Designing a minibinder against a BrnT family toxin

The site on this BrnT family toxin from Pseudomonadota posed a problem of mixed chemistry. Its strands offered nonpolar side chains and exposed backbone, right beside an acidic loop and a helix bearing arginines. Covering nonpolar surface is generally favorable, but polar groups that lose their water need new partners, and a binder here had to deal with both.

The target sequence was: MIITFDPAKRDRTLSERGLDFADAVEVFAGRTIDIPDERFDYGEDRVLSVGHLRNRMVIVVWTQEADARRIISMRKANDREQTRFGQRLGEG

The starting binder, 78 residues long, was: MTDAERKRLLERELNRLIAEALSESESKKDRRVLRNYARLIRQATTPVNTEFVHEQGAKSVAEAIERARAARAAGIPQ

Structure prediction before any mutation:
């Protein structure tokens, strides 16, 4: 799986949140729950993938390009999201 | 039923529901979201993800149809 991203945004997210977009490959290699991002009409098909990076539930926003997933954002799941998705991702 | 058979069943059912919603909806956003669901269930590799995508996709279909019918009843373009 090929991962792409805006380097400036990757650097900012790593600095501010301690999450590296390059590590999305580890998230996608594990179990995920995938949801269309319906918050706006982005003009592209954005997806929220809920999964784990090591011991942390994270949410990765991405869009499919030809042979790559372009990472748009990555953040830690909040308490409500961890409750909603925890059993599905950890026990199944 | 095997996981593969279950996935094919759920994918077929969701695709049928999406086709129904696309026949009703003129909303650019709703149509894009529905096509995204079709892609996601096709690509899903685990039963957990397959079931979740099907569940949320079916809800999205119902909501898109409701919005389309409400707009038509009100005389409003989508």
């Amino acid at each position: 799986m090929i991962i792409t991203f805006d380097p400036a945004k990757r650097d900012r997210t790593l600095s501010e949140r301690g999450l590296d977009f390059a590590d999305a490959v580890e998230v996608f290699a594990g179990r995920t729950i995938d949801i269309p991002d319906e918050r706006f009409d982005y003009g592209e098909d954005r997806v929220l993938s809920v999964g784990h990076l090591r011991n942390r539930m994270v949410i990765v926003v991405w869009t499919q390009e030809a042979d790559a997933r372009r990472i748009i954002s990555m953040r830690k799941a909040n308490d409500r999201e961890q409750t909603r998705f925890g059993q599905r991702l950890g026990e199944g | 039923m095997t996981d593969a058979e279950r996935k094919r069943l759920l994918e077929r059912e969701l695709n049928r529901l999406i086709a129904e919603a696309l026949s009703e909806s003129e909303s650019k956003k709703d149509r894009r979201v529905l096509r995204n669901y079709a892609r996601l269930i096709r690509q899903a590799t685990t039963p957990v993800n397959t079931e979740f995508v099907h569940e949320q996709g079916a809800k999205s279909v119902a909501e898109a149809i409701e919005r389309a019918r409400a707009a038509r009843a009100a005389g409003i373009p989508q």

All structures and outcomes here were computed with a structural model, so the effects are plausible predictions that no measurement has confirmed.

In the starting model, the binder's second helix lay along the target's strands and acidic loop, while its third helix reached toward target I33, F85 and R88. Each variant was compared with the parent sequence, meaning the best design up to that point.

1. I41L, in the binder's second helix, left the ranking essentially unchanged. Neither isoleucine nor leucine made lasting contact with the target, so exchanging one nonpolar isomer for the other probably gave the interface nothing to respond to. The parent sequence kept I41.

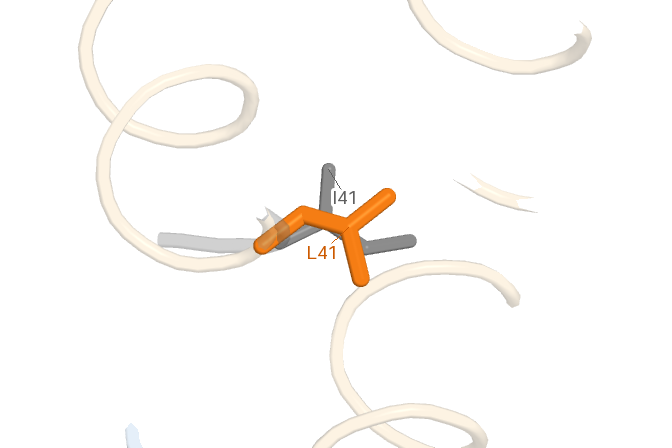
Binder mutation I41L is shown with no target residue near enough to draw; in the close-ups, old side chains are gray, new ones orange and target residues blue. Dashes in these pictures mark polar contacts in a single prediction; the discussion ignores those that don't recur across predictions.

2. L40N, also in the second helix, produced a large predicted loss. The leucine had rested against target D34, I35, P36 and V47, and with asparagine the binder could no longer be placed reliably. A small polar amide was presumably a poor cover for this mostly nonpolar strand surface. L40 stayed.

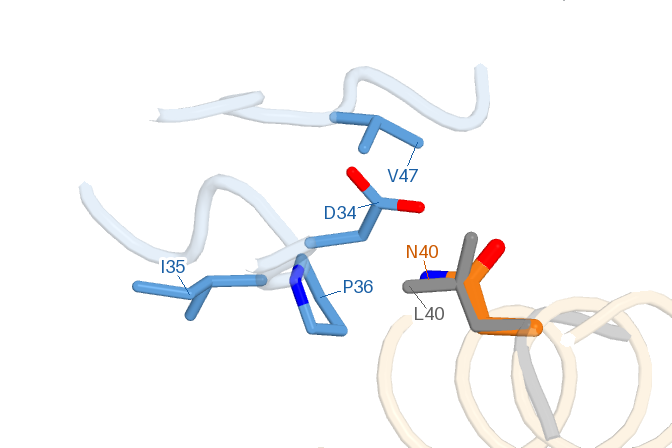
Binder mutation L40N is overlaid on the parent's pose, beside target D34, I35, P36 and V47.

3. S23R, in the first helix, ranked about level with the parent sequence. The serine had no regular partner on the target, and arginine, despite its length and charge, found none either. The mutation was not kept.

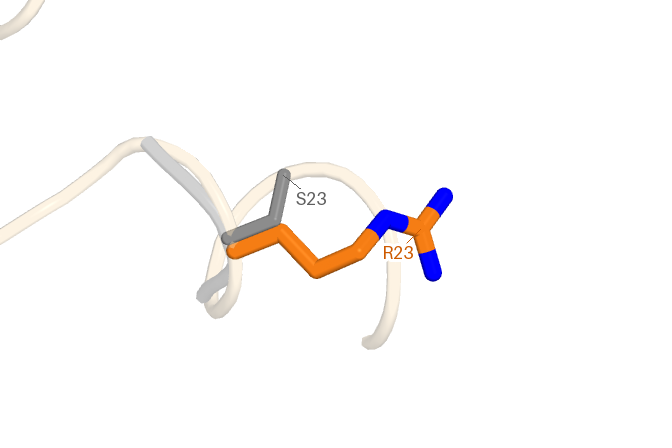
Binder mutation S23R is shown, with no target residue close enough to include.

4. V48F, in the third helix, was predicted to destabilize the complex severely. Valine had touched target R31 and R88, and phenylalanine added T32, I33 and L89. Elsewhere, however, binder R32 lost its salt bridge to target D45 and its contact with G43 and E44. The bulky ring may have shifted the binder, so that extra packing at one end cost it part of its hold on the acidic loop. The parent sequence stood.

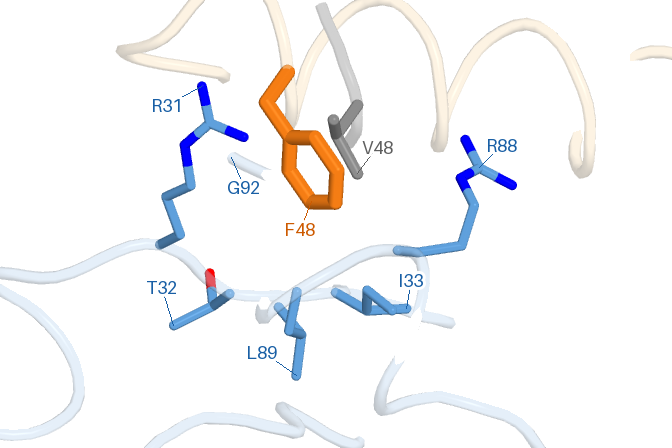
Binder mutation V48F is shown among target R31, T32, I33, R88, L89 and G92.

5. K29I, in the second helix, ranked far lower. The lysine had donated a hydrogen bond to the backbone of target E38 and lain against E38, F40 and D41, whereas the variant had no dependable binding arrangement. Isoleucine has neither a side-chain donor nor a positive charge, both of which probably suited this acidic loop. K29 was retained.

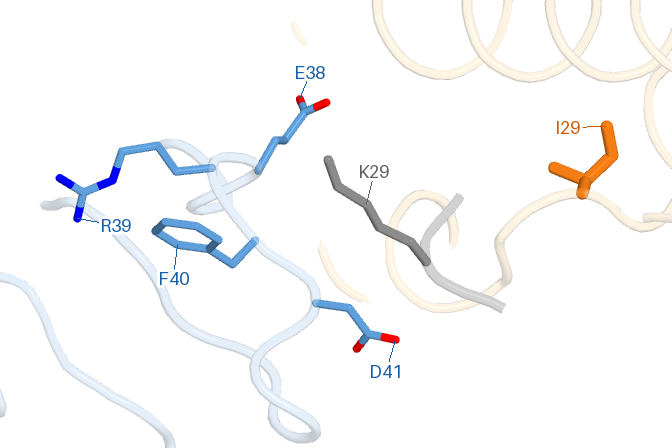
Binder mutation K29I is superimposed on the parent's pose, with target E38, R39, F40 and D41.

6. E63R, in the third helix, brought a predicted gain. The glutamate had made no persistent contact with the target, but arginine formed a salt bridge with target E38. Reversing the charge apparently gave the acidic loop a new partner, and may also have relieved some repulsion. E63R became part of the parent sequence.

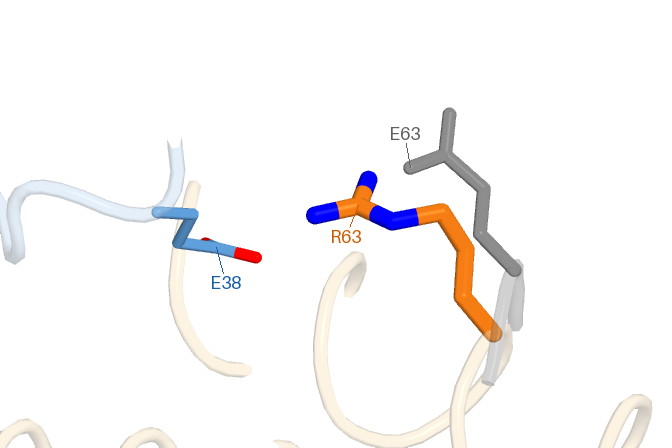
Binder mutation E63R is shown with target E38.

7. Y37R+V48E, spanning the second and third helices, was expected to hurt badly. Binder Y37 had covered target P36 and hydrogen-bonded to E38, while binder V48 had leaned on target R31 and R88. Both new charges looked complementary to their surroundings, yet the model found no convincing way to seat the binder. With the mutations made together, neither could be singled out, and both were dropped.

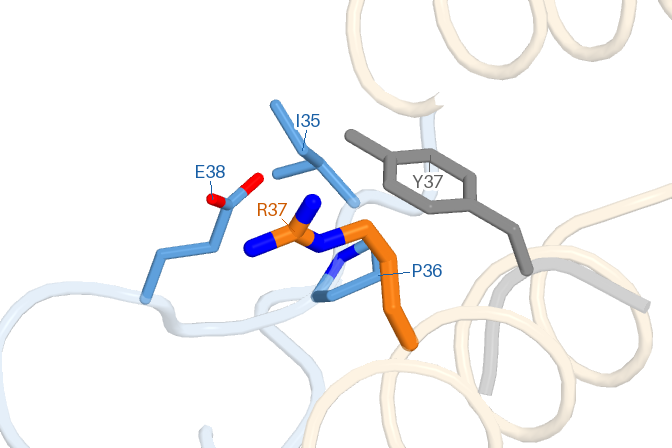
Binder mutation Y37R is overlaid on the parent's pose, near target I35, P36 and E38.

8. N36L, in the second helix, was predicted to stabilize the complex. Asparagine had touched target P36 and D45 and hydrogen-bonded to the backbone of R46. Leucine gave up that bond, kept the other contacts and reached target V47, while binder V33 settled against target P36. Better coverage of the nonpolar patch seemed to outweigh the lost hydrogen bond. N36L was carried forward with E63R.

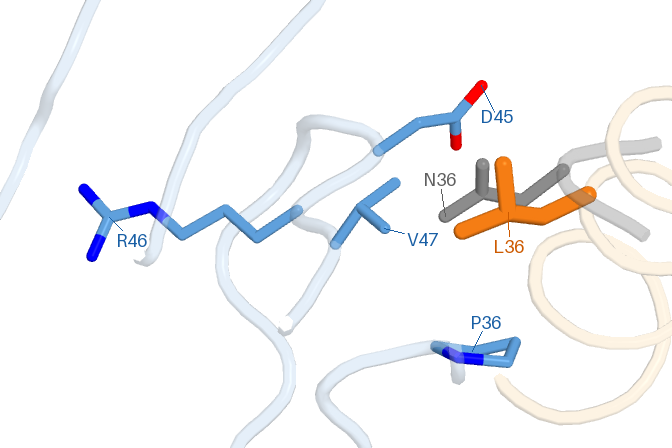
Binder mutation N36L is shown against target P36, D45, R46 and V47.

9. L40F+N49D, in the second and third helices, ranked lower. Phenylalanine touched the same target residues as leucine had. Binder N49 had contacted target I33 and hydrogen-bonded to both the backbone and side chain of D34, and aspartate traded all of this for a salt bridge with target R31. A carboxylate cannot donate hydrogen bonds as an amide does and would tend to repel target D34, although the larger ring could also have contributed. Neither mutation was kept.

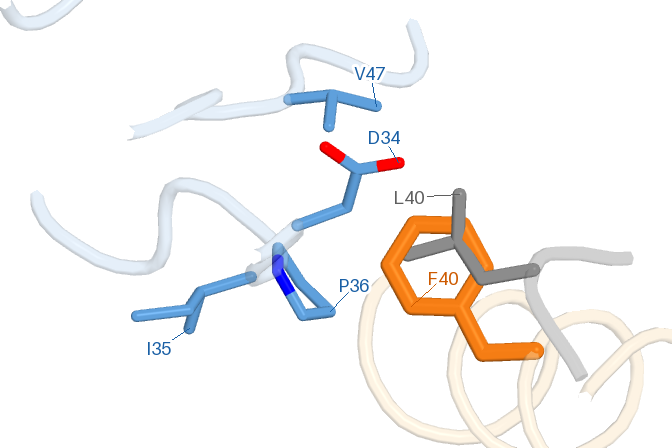
Binder mutation L40F is shown with target D34, I35, P36 and V47.

10. S60A, in the third helix, was predicted to be neutral. Serine had only grazed target E38, and alanine made no sustained contact. Some packing shifted elsewhere, including the loss of binder V33 against target P36, but the hydroxyl appeared to contribute little in this parent sequence. S60 remained.

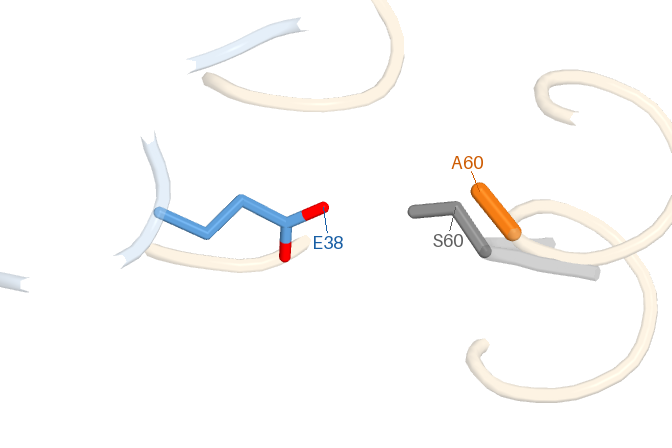
Binder mutation S60A is shown near target E38.

11. A19E, in the first helix, made no appreciable difference to the ranking. Neither residue engaged the target consistently, so the new charge probably sat too far from the interface to matter. The parent sequence was unchanged.

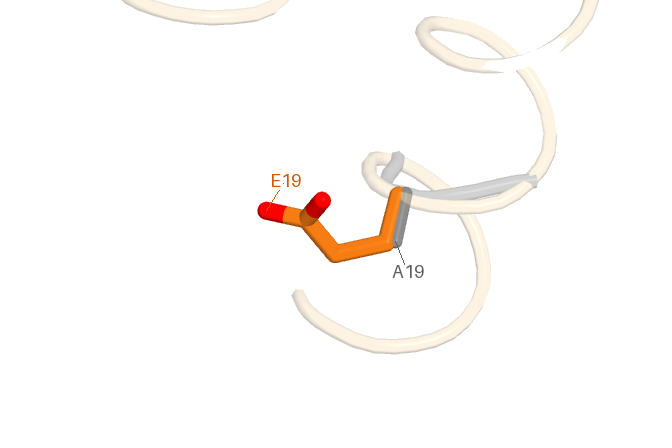
Binder mutation A19E is shown, with no target residue within drawing range.

12. V53Y, in the third helix, gave a large predicted loss. Valine had scarcely reached target D34, whereas tyrosine pressed against it and hydrogen-bonded to its backbone. Binder K29 and R32 also gained loop contacts, but binder L40 came away from target I35 and V47, and binder V33 from target P36. The ring may have acted as a wedge, loosening nonpolar packing that was worth more than the new interactions. V53 stayed.

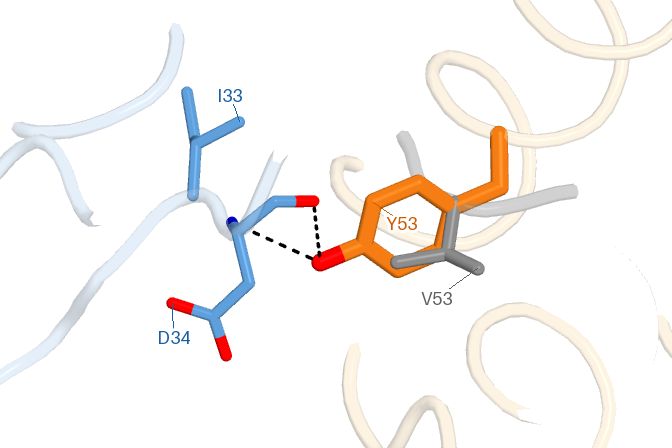
Binder mutation V53Y is shown beside target I33 and D34.

13. V33R+N49L, in the second and third helices, ranked far below the parent sequence. Arginine preserved valine's contacts with target P36 and E38 and added a salt bridge to E38. Leucine lay against target T32 and I33 but gave up asparagine's hydrogen bonds to D34. Binder K29 also lost its bond to the target E38 backbone, and binder R32 its salt bridge to target D45. These polar losses plausibly outweighed the new ion pair, though the share of each mutation was unresolved. Both were discarded.

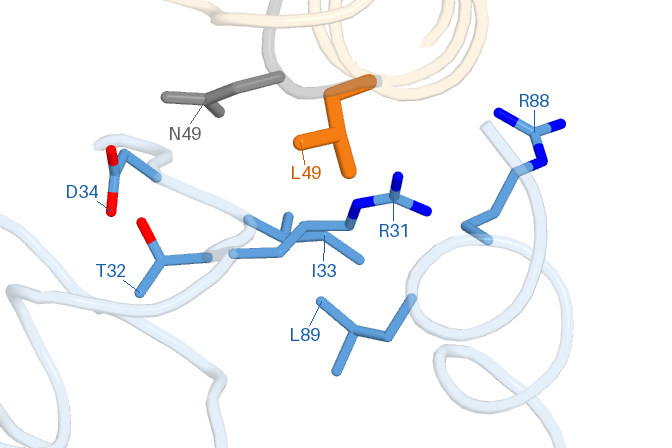
Binder mutation N49L is shown among target R31, T32, I33, D34, R88 and L89.

14. Y37I, in the second helix, was expected to hurt. Isoleucine still touched target P36, tyrosine's only steady partner in this parent sequence, so the local contacts did not explain the result. Nearby, binder V33 lost target P36, and binder L40 lost target D34 and I35. The tyrosine ring may have helped seat its neighbors on the strand, and it was retained.

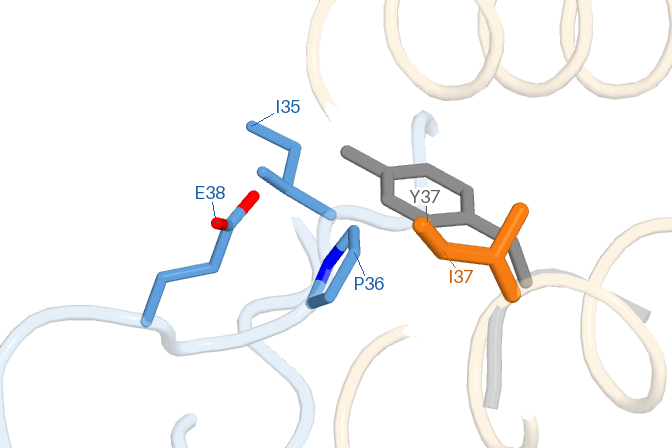
Binder mutation Y37I is shown with target I35, P36 and E38.

15. L36F, in the second helix, was predicted to destabilize the complex greatly. Phenylalanine kept leucine's contacts with target P36, D45 and V47 and added R46. However, binder K29 lost its hydrogen bond to the target E38 backbone, and binder R32 and V33 parted from target E44 and P36, respectively. Since leucine had outranked both asparagine and phenylalanine, this spot seemed to suit a nonpolar group of moderate size. L36 was kept.

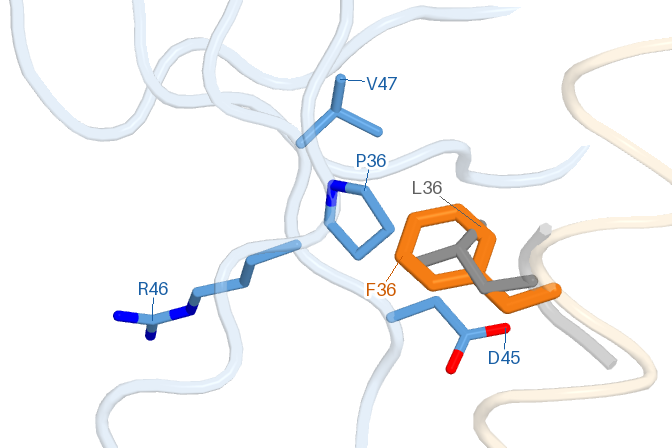
Binder mutation L36F is shown against target P36, D45, R46 and V47.

16. V48Q+F52V, both in the third helix, ranked higher. Glutamine kept the contact with target R88 and let go of R31. Valine at position 52 kept target I33 and R88 but no longer reached I35 or F85. Meanwhile, binder Y37 gained packing and a hydrogen bond with target E38, and binder Q56 a hydrogen bond to target R84. Removing the ring may have let the helices settle, or glutamine may have suited the charged edge, but no variant separated these effects. Both mutations were adopted.

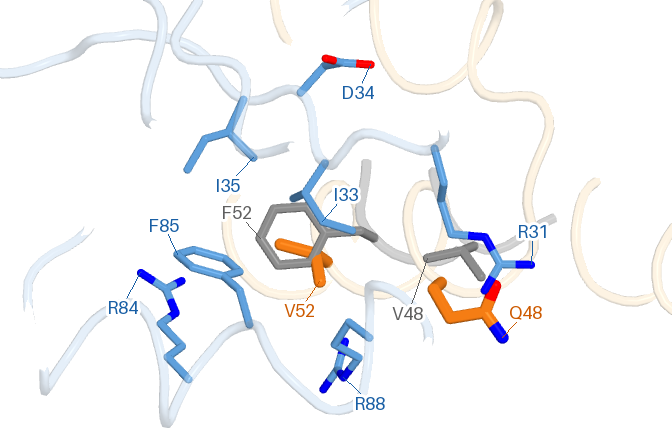
Binder mutations V48Q+F52V are shown with target R31, I33, D34, I35, R84, F85 and R88.

The best design overall carried N36L+V48Q+F52V+E63R. It ranked far higher than the starting binder, and its interface was predicted with confidence.

Its sequence was: MTDAERKRLLERELNRLIAEALSESESKKDRRVLRLYARLIRQATTPQNTEVVHEQGAKSVARAIERARAARAAGIPQ

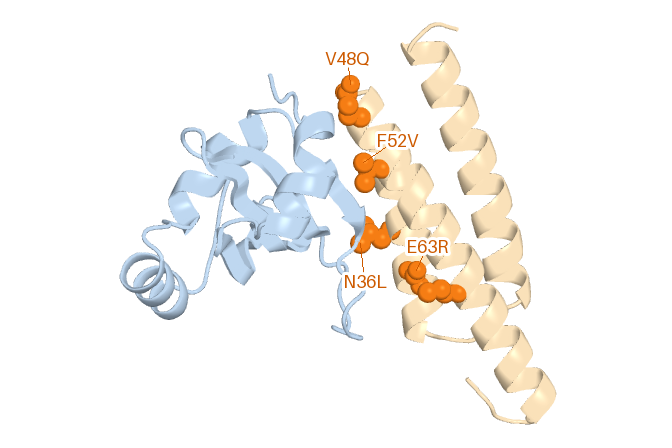
The whole final complex is shown with the target in pale blue, the binder in pale orange and the side chains that differ from the start as orange spheres.

So what did this target want from a binder? At the center, the predictions favored closely fitted nonpolar side chains over target I35, P36 and V47, with leucines at binder positions 36 and 40, flanked by V33 and Y37. Beside that patch, the amide of binder N49 hydrogen-bonded to target D34, and both variants that replaced it ranked lower, although each carried another mutation.

Along the acidic loop, the predictions favored positive charges and hydrogen-bond donors: binder K29 at the backbone of target E38, binder R63 at its side chain, and binder R32 and R39, neither of them mutated, at target D45. Toward the target's helix, they favored binder Q48 and V52 as a pair, with binder E55 and Q56 meeting target R88 and R84.

The predictions argued against asparagine at binder position 40, isoleucine at 29 or 37, and aromatic rings at 36, 48 or 53. Each of those rings made new local contacts while others were lost elsewhere, so the favored side chains were those that appeared to fit their own spot while leaving the rest of the binder seated.